Biochemist: The target is the Asp23/Gls24 family envelope stress response protein from Novibacillus thermophilus.

Target sequence: MKTMEHQDWTPFDQTALGTVEIAPEVIEFIAGTAALDVEGVHALSGGFVGDIQEKLGRKNVRKGIRVRIGDQEVEVALSVIMVYGSSIPRVANELQHKVKQSIETMTSLTVKRVNVYVTGVAWDK

Starting minibinder: SNPPIIVYLPLVIIRKEGGKYVLRAYEIEYEVNEDLSMTLKGINLKFEIKGLSEEEVEDLVKFLKEKGMEDRIIRIDN

Predicted structure:
Amino acid sequence: MKTMEHQDWTPFDQTALGTVEIAPEVIEFIAGTAALDVEGVHALSGGFVGDIQEKLGRKNVRKGIRVRIGDQEVEVALSVIMVYGSSIPRVANELQHKVKQSIETMTSLTVKRVNVYVTGVAWDK
Amino acid sequence: SNPPIIVYLPLVIIRKEGGKYVLRAYEIEYEVNEDLSMTLKGINLKFEIKGLSEEEVEDLVKFLKEKGMEDRIIRIDN
């Protein structure tokens, strides 16, 4: 069995376009599911800036999870609504750990960065 | 071992300028240290709205308070 050769023999390893393209929506789903499991996260939102622009009647295209996929790596930005009284540094640390672990377990990508944007605070969970 | 953790916190400054109000929305950038302290890395202006009436300002402030952001709003009257 040529196990090391298997990871290199996918059809895409032999092209100039790269080996595998993972849809950003898949990464967003993985990250979102992991993020919502973190204690202190109430919800994901379209972001603070987007909320103000939407209030003013402008189109809000910003999602609560944004990803940048590069060659075998990914950067993730999470826009979160916090539970009141939660420690921001604790929640951010847990978010990074859980999101990174979930993405790296389910894909071949390395998580290079997880940025956290606090966009709101909710009094009840 | 782990990549850096960056947190962005909102800040809204509303200032009366020339008889009208200007709203400036910032994102304050912090790096989370291993001991869970945070180090300020930057203050980034994201957008600006000029020419707001007082009624428009009050409506925006109410909206932001409903988002739980009352502690992130600073009003400055000249």

Structural biologist: Every structure and binding outcome here is predicted rather than measured.

Biochemist: What does V to T at binder position 7 do? That first-strand valine rests against target I88.

Structural biologist: Predicted affinity decreases sharply, and no reliable complex emerges. Threonine is similar in size, so the likely problem is a hydroxyl in a hydrophobic contact. Valine stays.

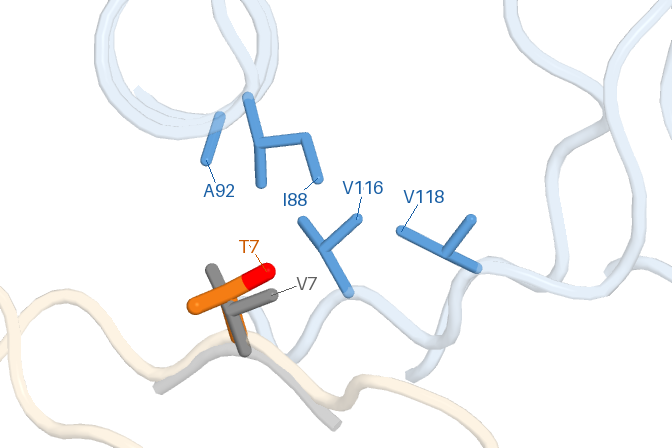
V7T overlaid on the parent's pose near target I88, with the old side chain gray, the new one orange and target residues blue. In every panel, a dashed line is a polar contact in that particular model; the discussion ignores those that don't recur across predictions.

Biochemist: And F to L at position 63, where the binder's helix lies against target D51 and K55?

Structural biologist: The score is essentially unchanged, so the parent stands. Leucine only grazes target D51 and I52, and binder D59 loses its salt bridge to K55. The ring seems dispensable.

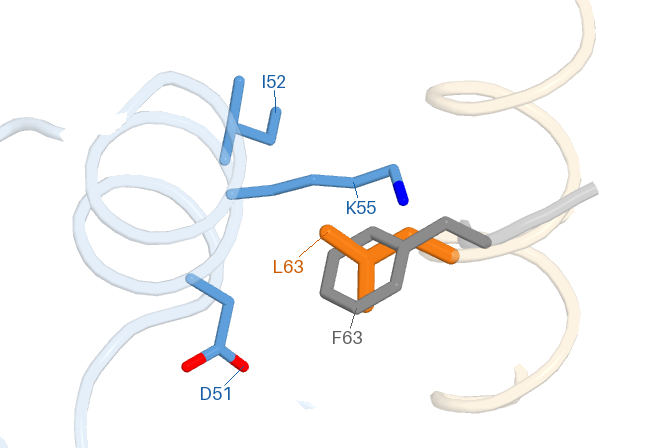
F63L beside target D51, I52 and K55.

Biochemist: Take I to V at position 5 with E to G at 27. The isoleucine touches target A92, N93 and Q96, the glutamate Y117.

Structural biologist: The calculation disfavors the pair, which is dropped. The binder cannot be placed with confidence. Trimming a contact could hurt, as could a flexible glycine in a strand, but their effects cannot be separated.

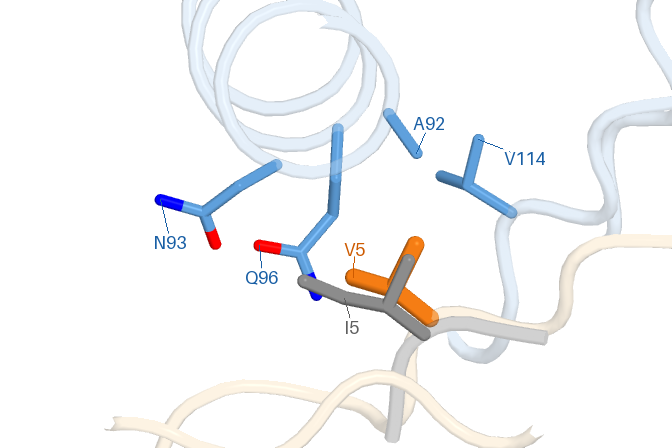
I5V near target A92, N93 and Q96.

Biochemist: What about I to D at position 6? It touches target N115 and pairs its backbone with V116.

Structural biologist: Predicted affinity holds level, and isoleucine is retained. Aspartate keeps that pairing and extends it to target V114, while binder P4 loses its hydrogen bond to Q96. The backbone probably matters more here than the side chain.

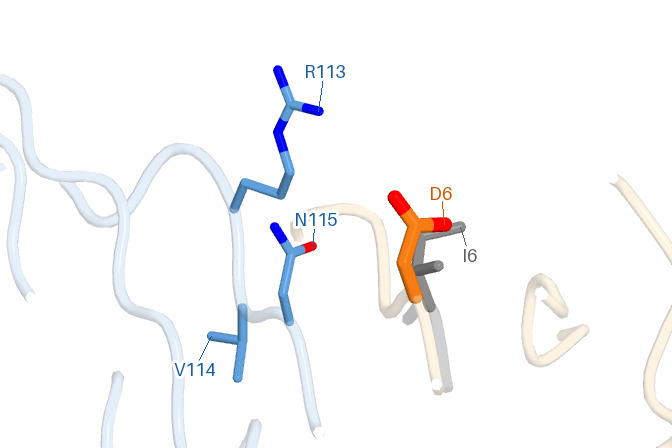
I6D beside target R113, V114 and N115.

Biochemist: How about L to K at position 40 with F to Y at 47? The leucine has no consistent target contact; the phenylalanine meets target V49 and I52.

Structural biologist: This mutant is superior by the score and becomes the parent. Tyrosine keeps those contacts, adds target Q53 and L56, and hydrogen-bonds to R58, while lysine makes no lasting contact. A ring with a polar tip plausibly suits this mixed surface, though neither substitution is isolated.

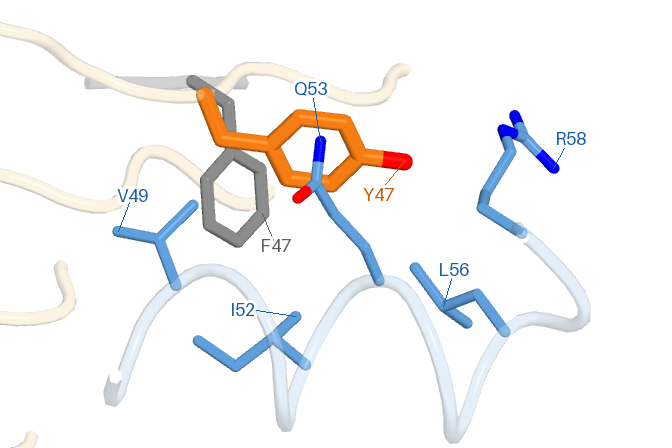
F47Y among target V49, I52, Q53, L56 and R58.

Biochemist: Consider D to S at position 59 with K to E at 67. They form salt bridges to target K55 and D51, respectively, and the lysine's backbone bonds to V121.

Structural biologist: Predicted affinity decreases, so both revert. Serine hardly reaches K55, and glutamate keeps the backbone bond but puts negative charge beside D51. Lost attraction and new repulsion may both contribute.

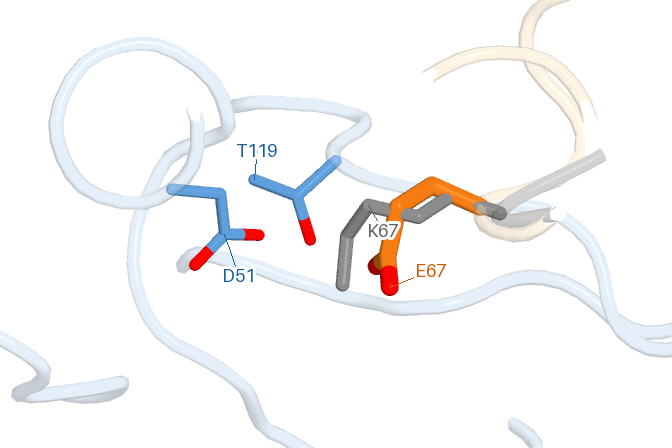
K67E near target D51 and T119.

Biochemist: Suppose we have V to E at position 7, against target I88, and F to M at 63, against D51 and K55?

Structural biologist: The calculation strongly disfavors this, giving no trustworthy binding mode, and the parent stays. I suspect the charge beside I88, since even threonine is poorly tolerated there, but methionine may share the blame.

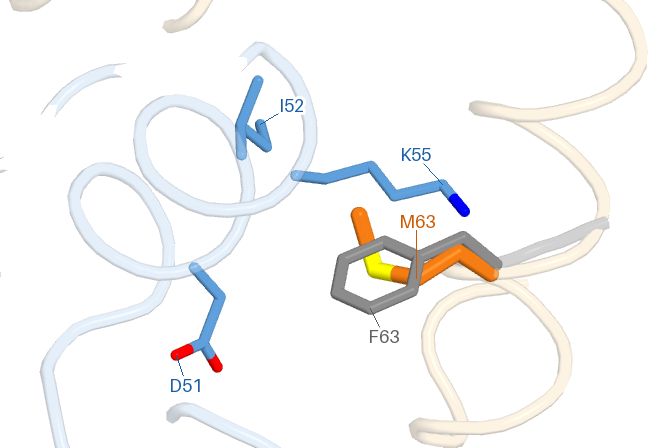
F63M overlaid on the parent's pose near target D51, I52 and K55.

Biochemist: And I to V at binder position 49, a strand residue touching target L56?

Structural biologist: It makes no appreciable difference to the score and is not adopted. Valine still reaches L56, so the extra carbon appears unnecessary.

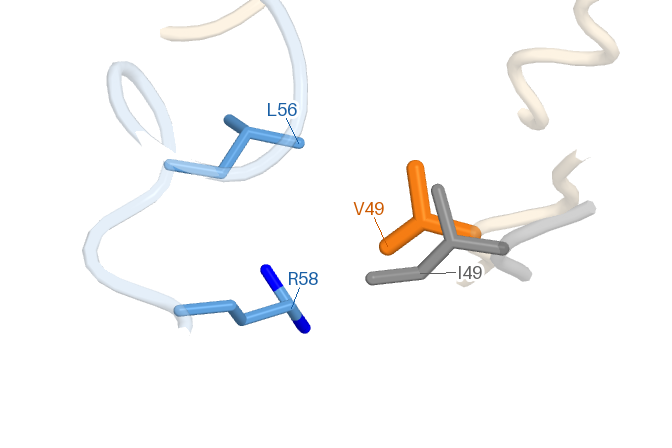
I49V near target L56 and R58.

Biochemist: What of Y to R at position 8 with F to Y at 63? Binder Y8 touches target N115 and Y117 and pairs its backbone with V116 and V118; F63 meets D51 and K55.

Structural biologist: The mutant is far inferior by the score and is discarded. Its placement is uncertain. Losing the ring over the paired strands could be responsible, although the tyrosine at 63 cannot be cleared.

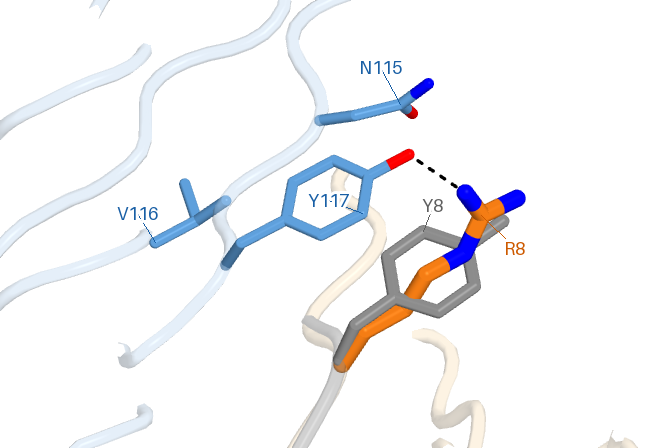
Y8R beside target N115, V116 and Y117.

Biochemist: Binder V12 contacts target F48. How does V to L at position 12 fare?

Structural biologist: Predicted affinity decreases, so valine remains. Leucine touches both F48 and I52, but binder Y47 and L60 lose target L56. The extra bulk may disturb neighboring contacts.

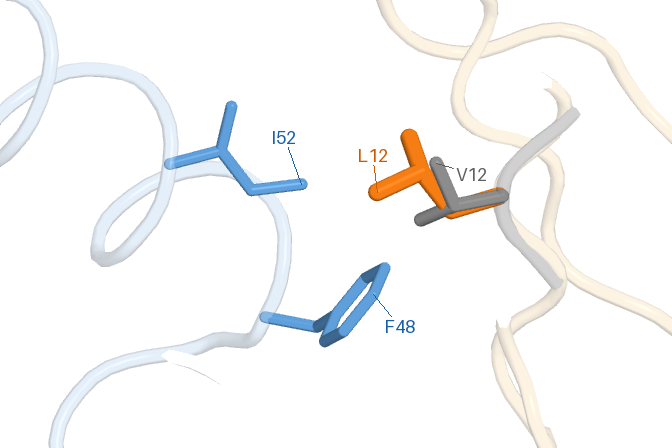
V12L beside target F48 and I52.

Biochemist: Then L to A at position 9, which touches target I88 and V118, with V to Y at 12, on F48?

Structural biologist: That is disfavored by the calculation and left behind. Alanine loses I88 and only brushes F48 and V118; tyrosine trades F48 for I52, and binder Y47 again loses L56. Too little bulk at 9, too much at 12, or both could explain it.

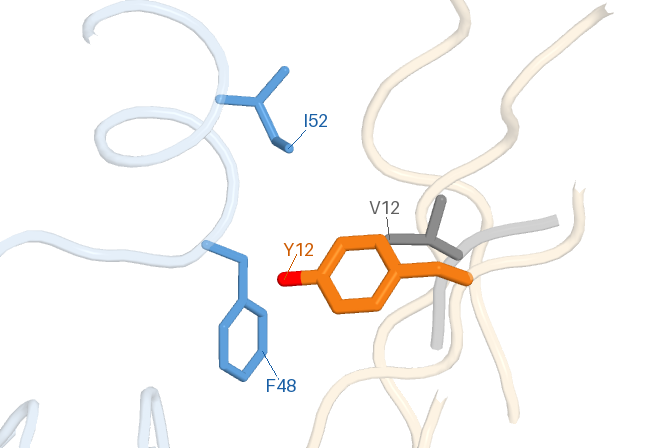
V12Y near target F48 and I52.

Biochemist: What about Y to Q at position 47? The tyrosine lies against target V49, I52, Q53 and L56 and bonds to R58.

Structural biologist: The two score about equally, and tyrosine is kept. Glutamine touches V49 and hydrogen-bonds to Q53, so neither the ring nor the R58 bond looks essential.

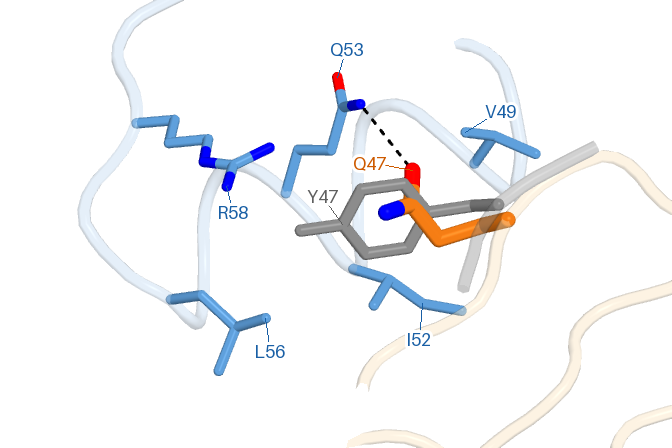
Y47Q among target V49, I52, Q53, L56 and R58.

Biochemist: And F to R at position 63, against target D51 and K55?

Structural biologist: Predicted affinity increases, making this the parent. Arginine lies along K55 despite their like charges, so its own contacts don't explain the gain. Shifts elsewhere may help: binder A25, L60 and K67 gain target V49, I52 and F48, respectively, though binder Y47 loses V49 and I52.

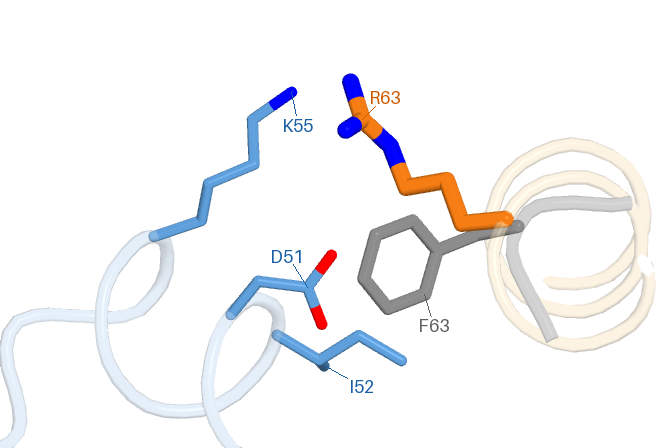
F63R beside target D51, I52 and K55.

Biochemist: Take two loop substitutions, P to N at position 3 and M to E at 69. Proline touches target Q96, K100 and K112, with a backbone bond to Q96; methionine touches F48, V118, G120 and V121.

Structural biologist: The calculation heavily disfavors them and finds no dependable pose, so neither is kept. Glutamate would put charge on a hydrophobic patch, and losing proline may loosen the loop. Either could suffice.

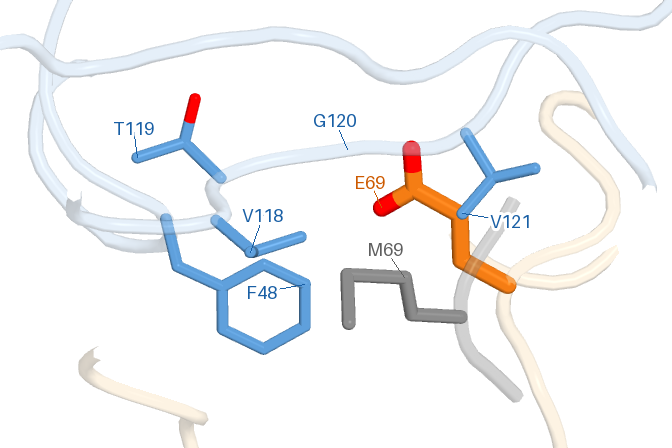
M69E overlaid on the parent's pose near target F48, V118 and V121.

Biochemist: What happens with G to L at position 68, a loop residue just skimming target V121?

Structural biologist: Predicted affinity decreases steeply, so glycine stays. Leucine reaches target G120, but binder P10 and V12 lose F48. The turn out of the helix may need glycine's backbone freedom or small size.

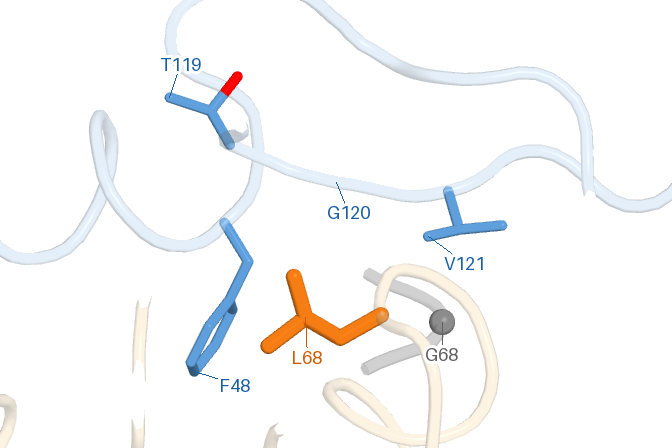
G68L near target F48, G120 and V121.

Biochemist: And K to I at position 67? The lysine now touches target F48, bridges to D51 and bonds through its backbone to V121.

Structural biologist: It is much inferior by the score, and lysine is retained. Isoleucine keeps F48 but loses both polar links. Together with the glutamate mutant, this suggests that a positive charge facing D51 matters.

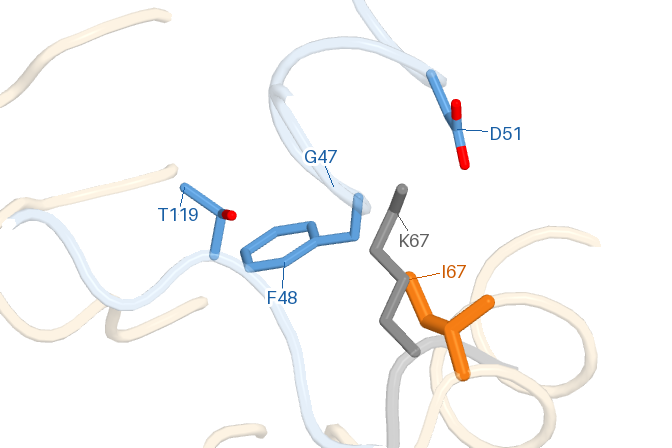
K67I near target F48, D51 and T119.

Biochemist: How does I to V at binder position 49, touching target L56, do in the parent carrying R63?

Structural biologist: Here it is favored by the calculation and carried forward. Valine still touches L56, so the contacts offer no explanation. Its earlier neutrality suggests a dependence on context.

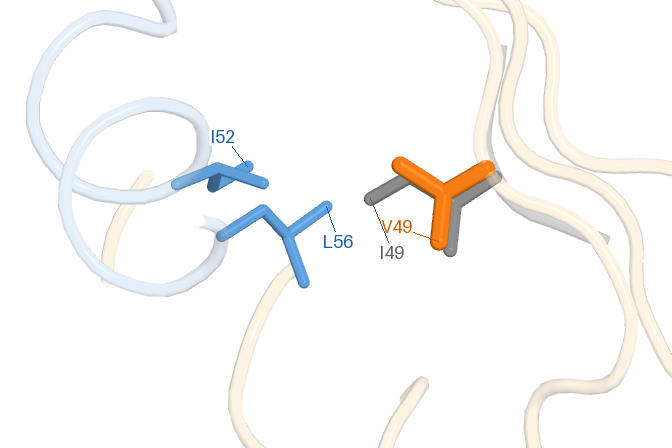
I49V near target I52 and L56.

Biochemist: What about E to D at loop position 34 with V to A at helix position 57? Neither consistently touches the target.

Structural biologist: Predicted affinity increases, and both are adopted. The new residues make no steady contact either, so any effect is presumably indirect and cannot be assigned to one.

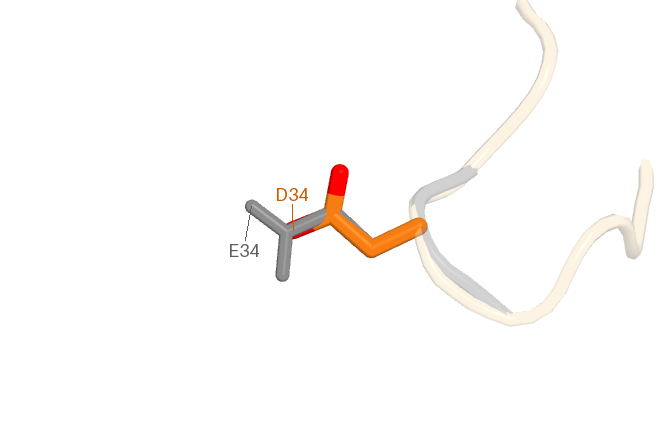
E34D, with no target residue close enough to be drawn.

Biochemist: Which design is best overall?

Structural biologist: That one, with D34, K40, Y47, V49, A57 and R63. It is far superior to the start by the score, and its interface is confidently predicted.

Final sequence: SNPPIIVYLPLVIIRKEGGKYVLRAYEIEYEVNDDLSMTKKGINLKYEVKGLSEEEAEDLVKRLKEKGMEDRIIRIDN

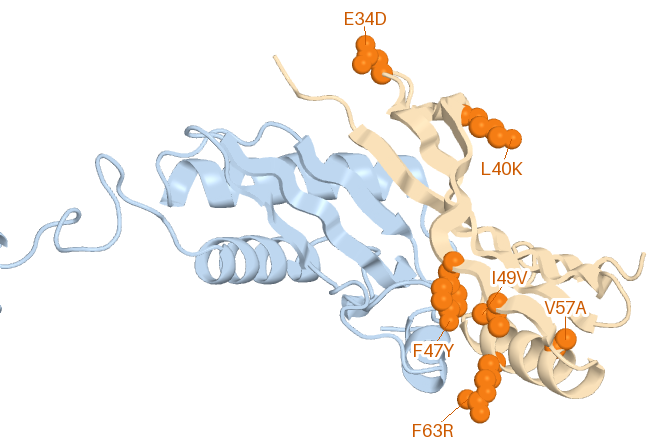
The final complex, target pale blue and binder pale orange, with side chains that differ from the start as orange spheres.

Biochemist: So what does this target want from a binder?

Structural biologist: The predictions favor a strand whose backbone at positions 6 and 8 pairs with target V116 and V118, with hydrophobic V7 against I88 and compact V12 against F48. They also favor K67 facing target D51, followed by glycine at 68. Binder P3, I5, Y8, L9, E27 and M69 appear worth keeping, though the evidence comes only from paired substitutions.

There is more freedom in the side chains at 6, 47 and 63, with arginine preferred at 63, and valine is enough at binder position 49 to meet target L56. The predictions argue against polarity at 7, extra bulk at 12 or 68, and losing the positive charge at 67.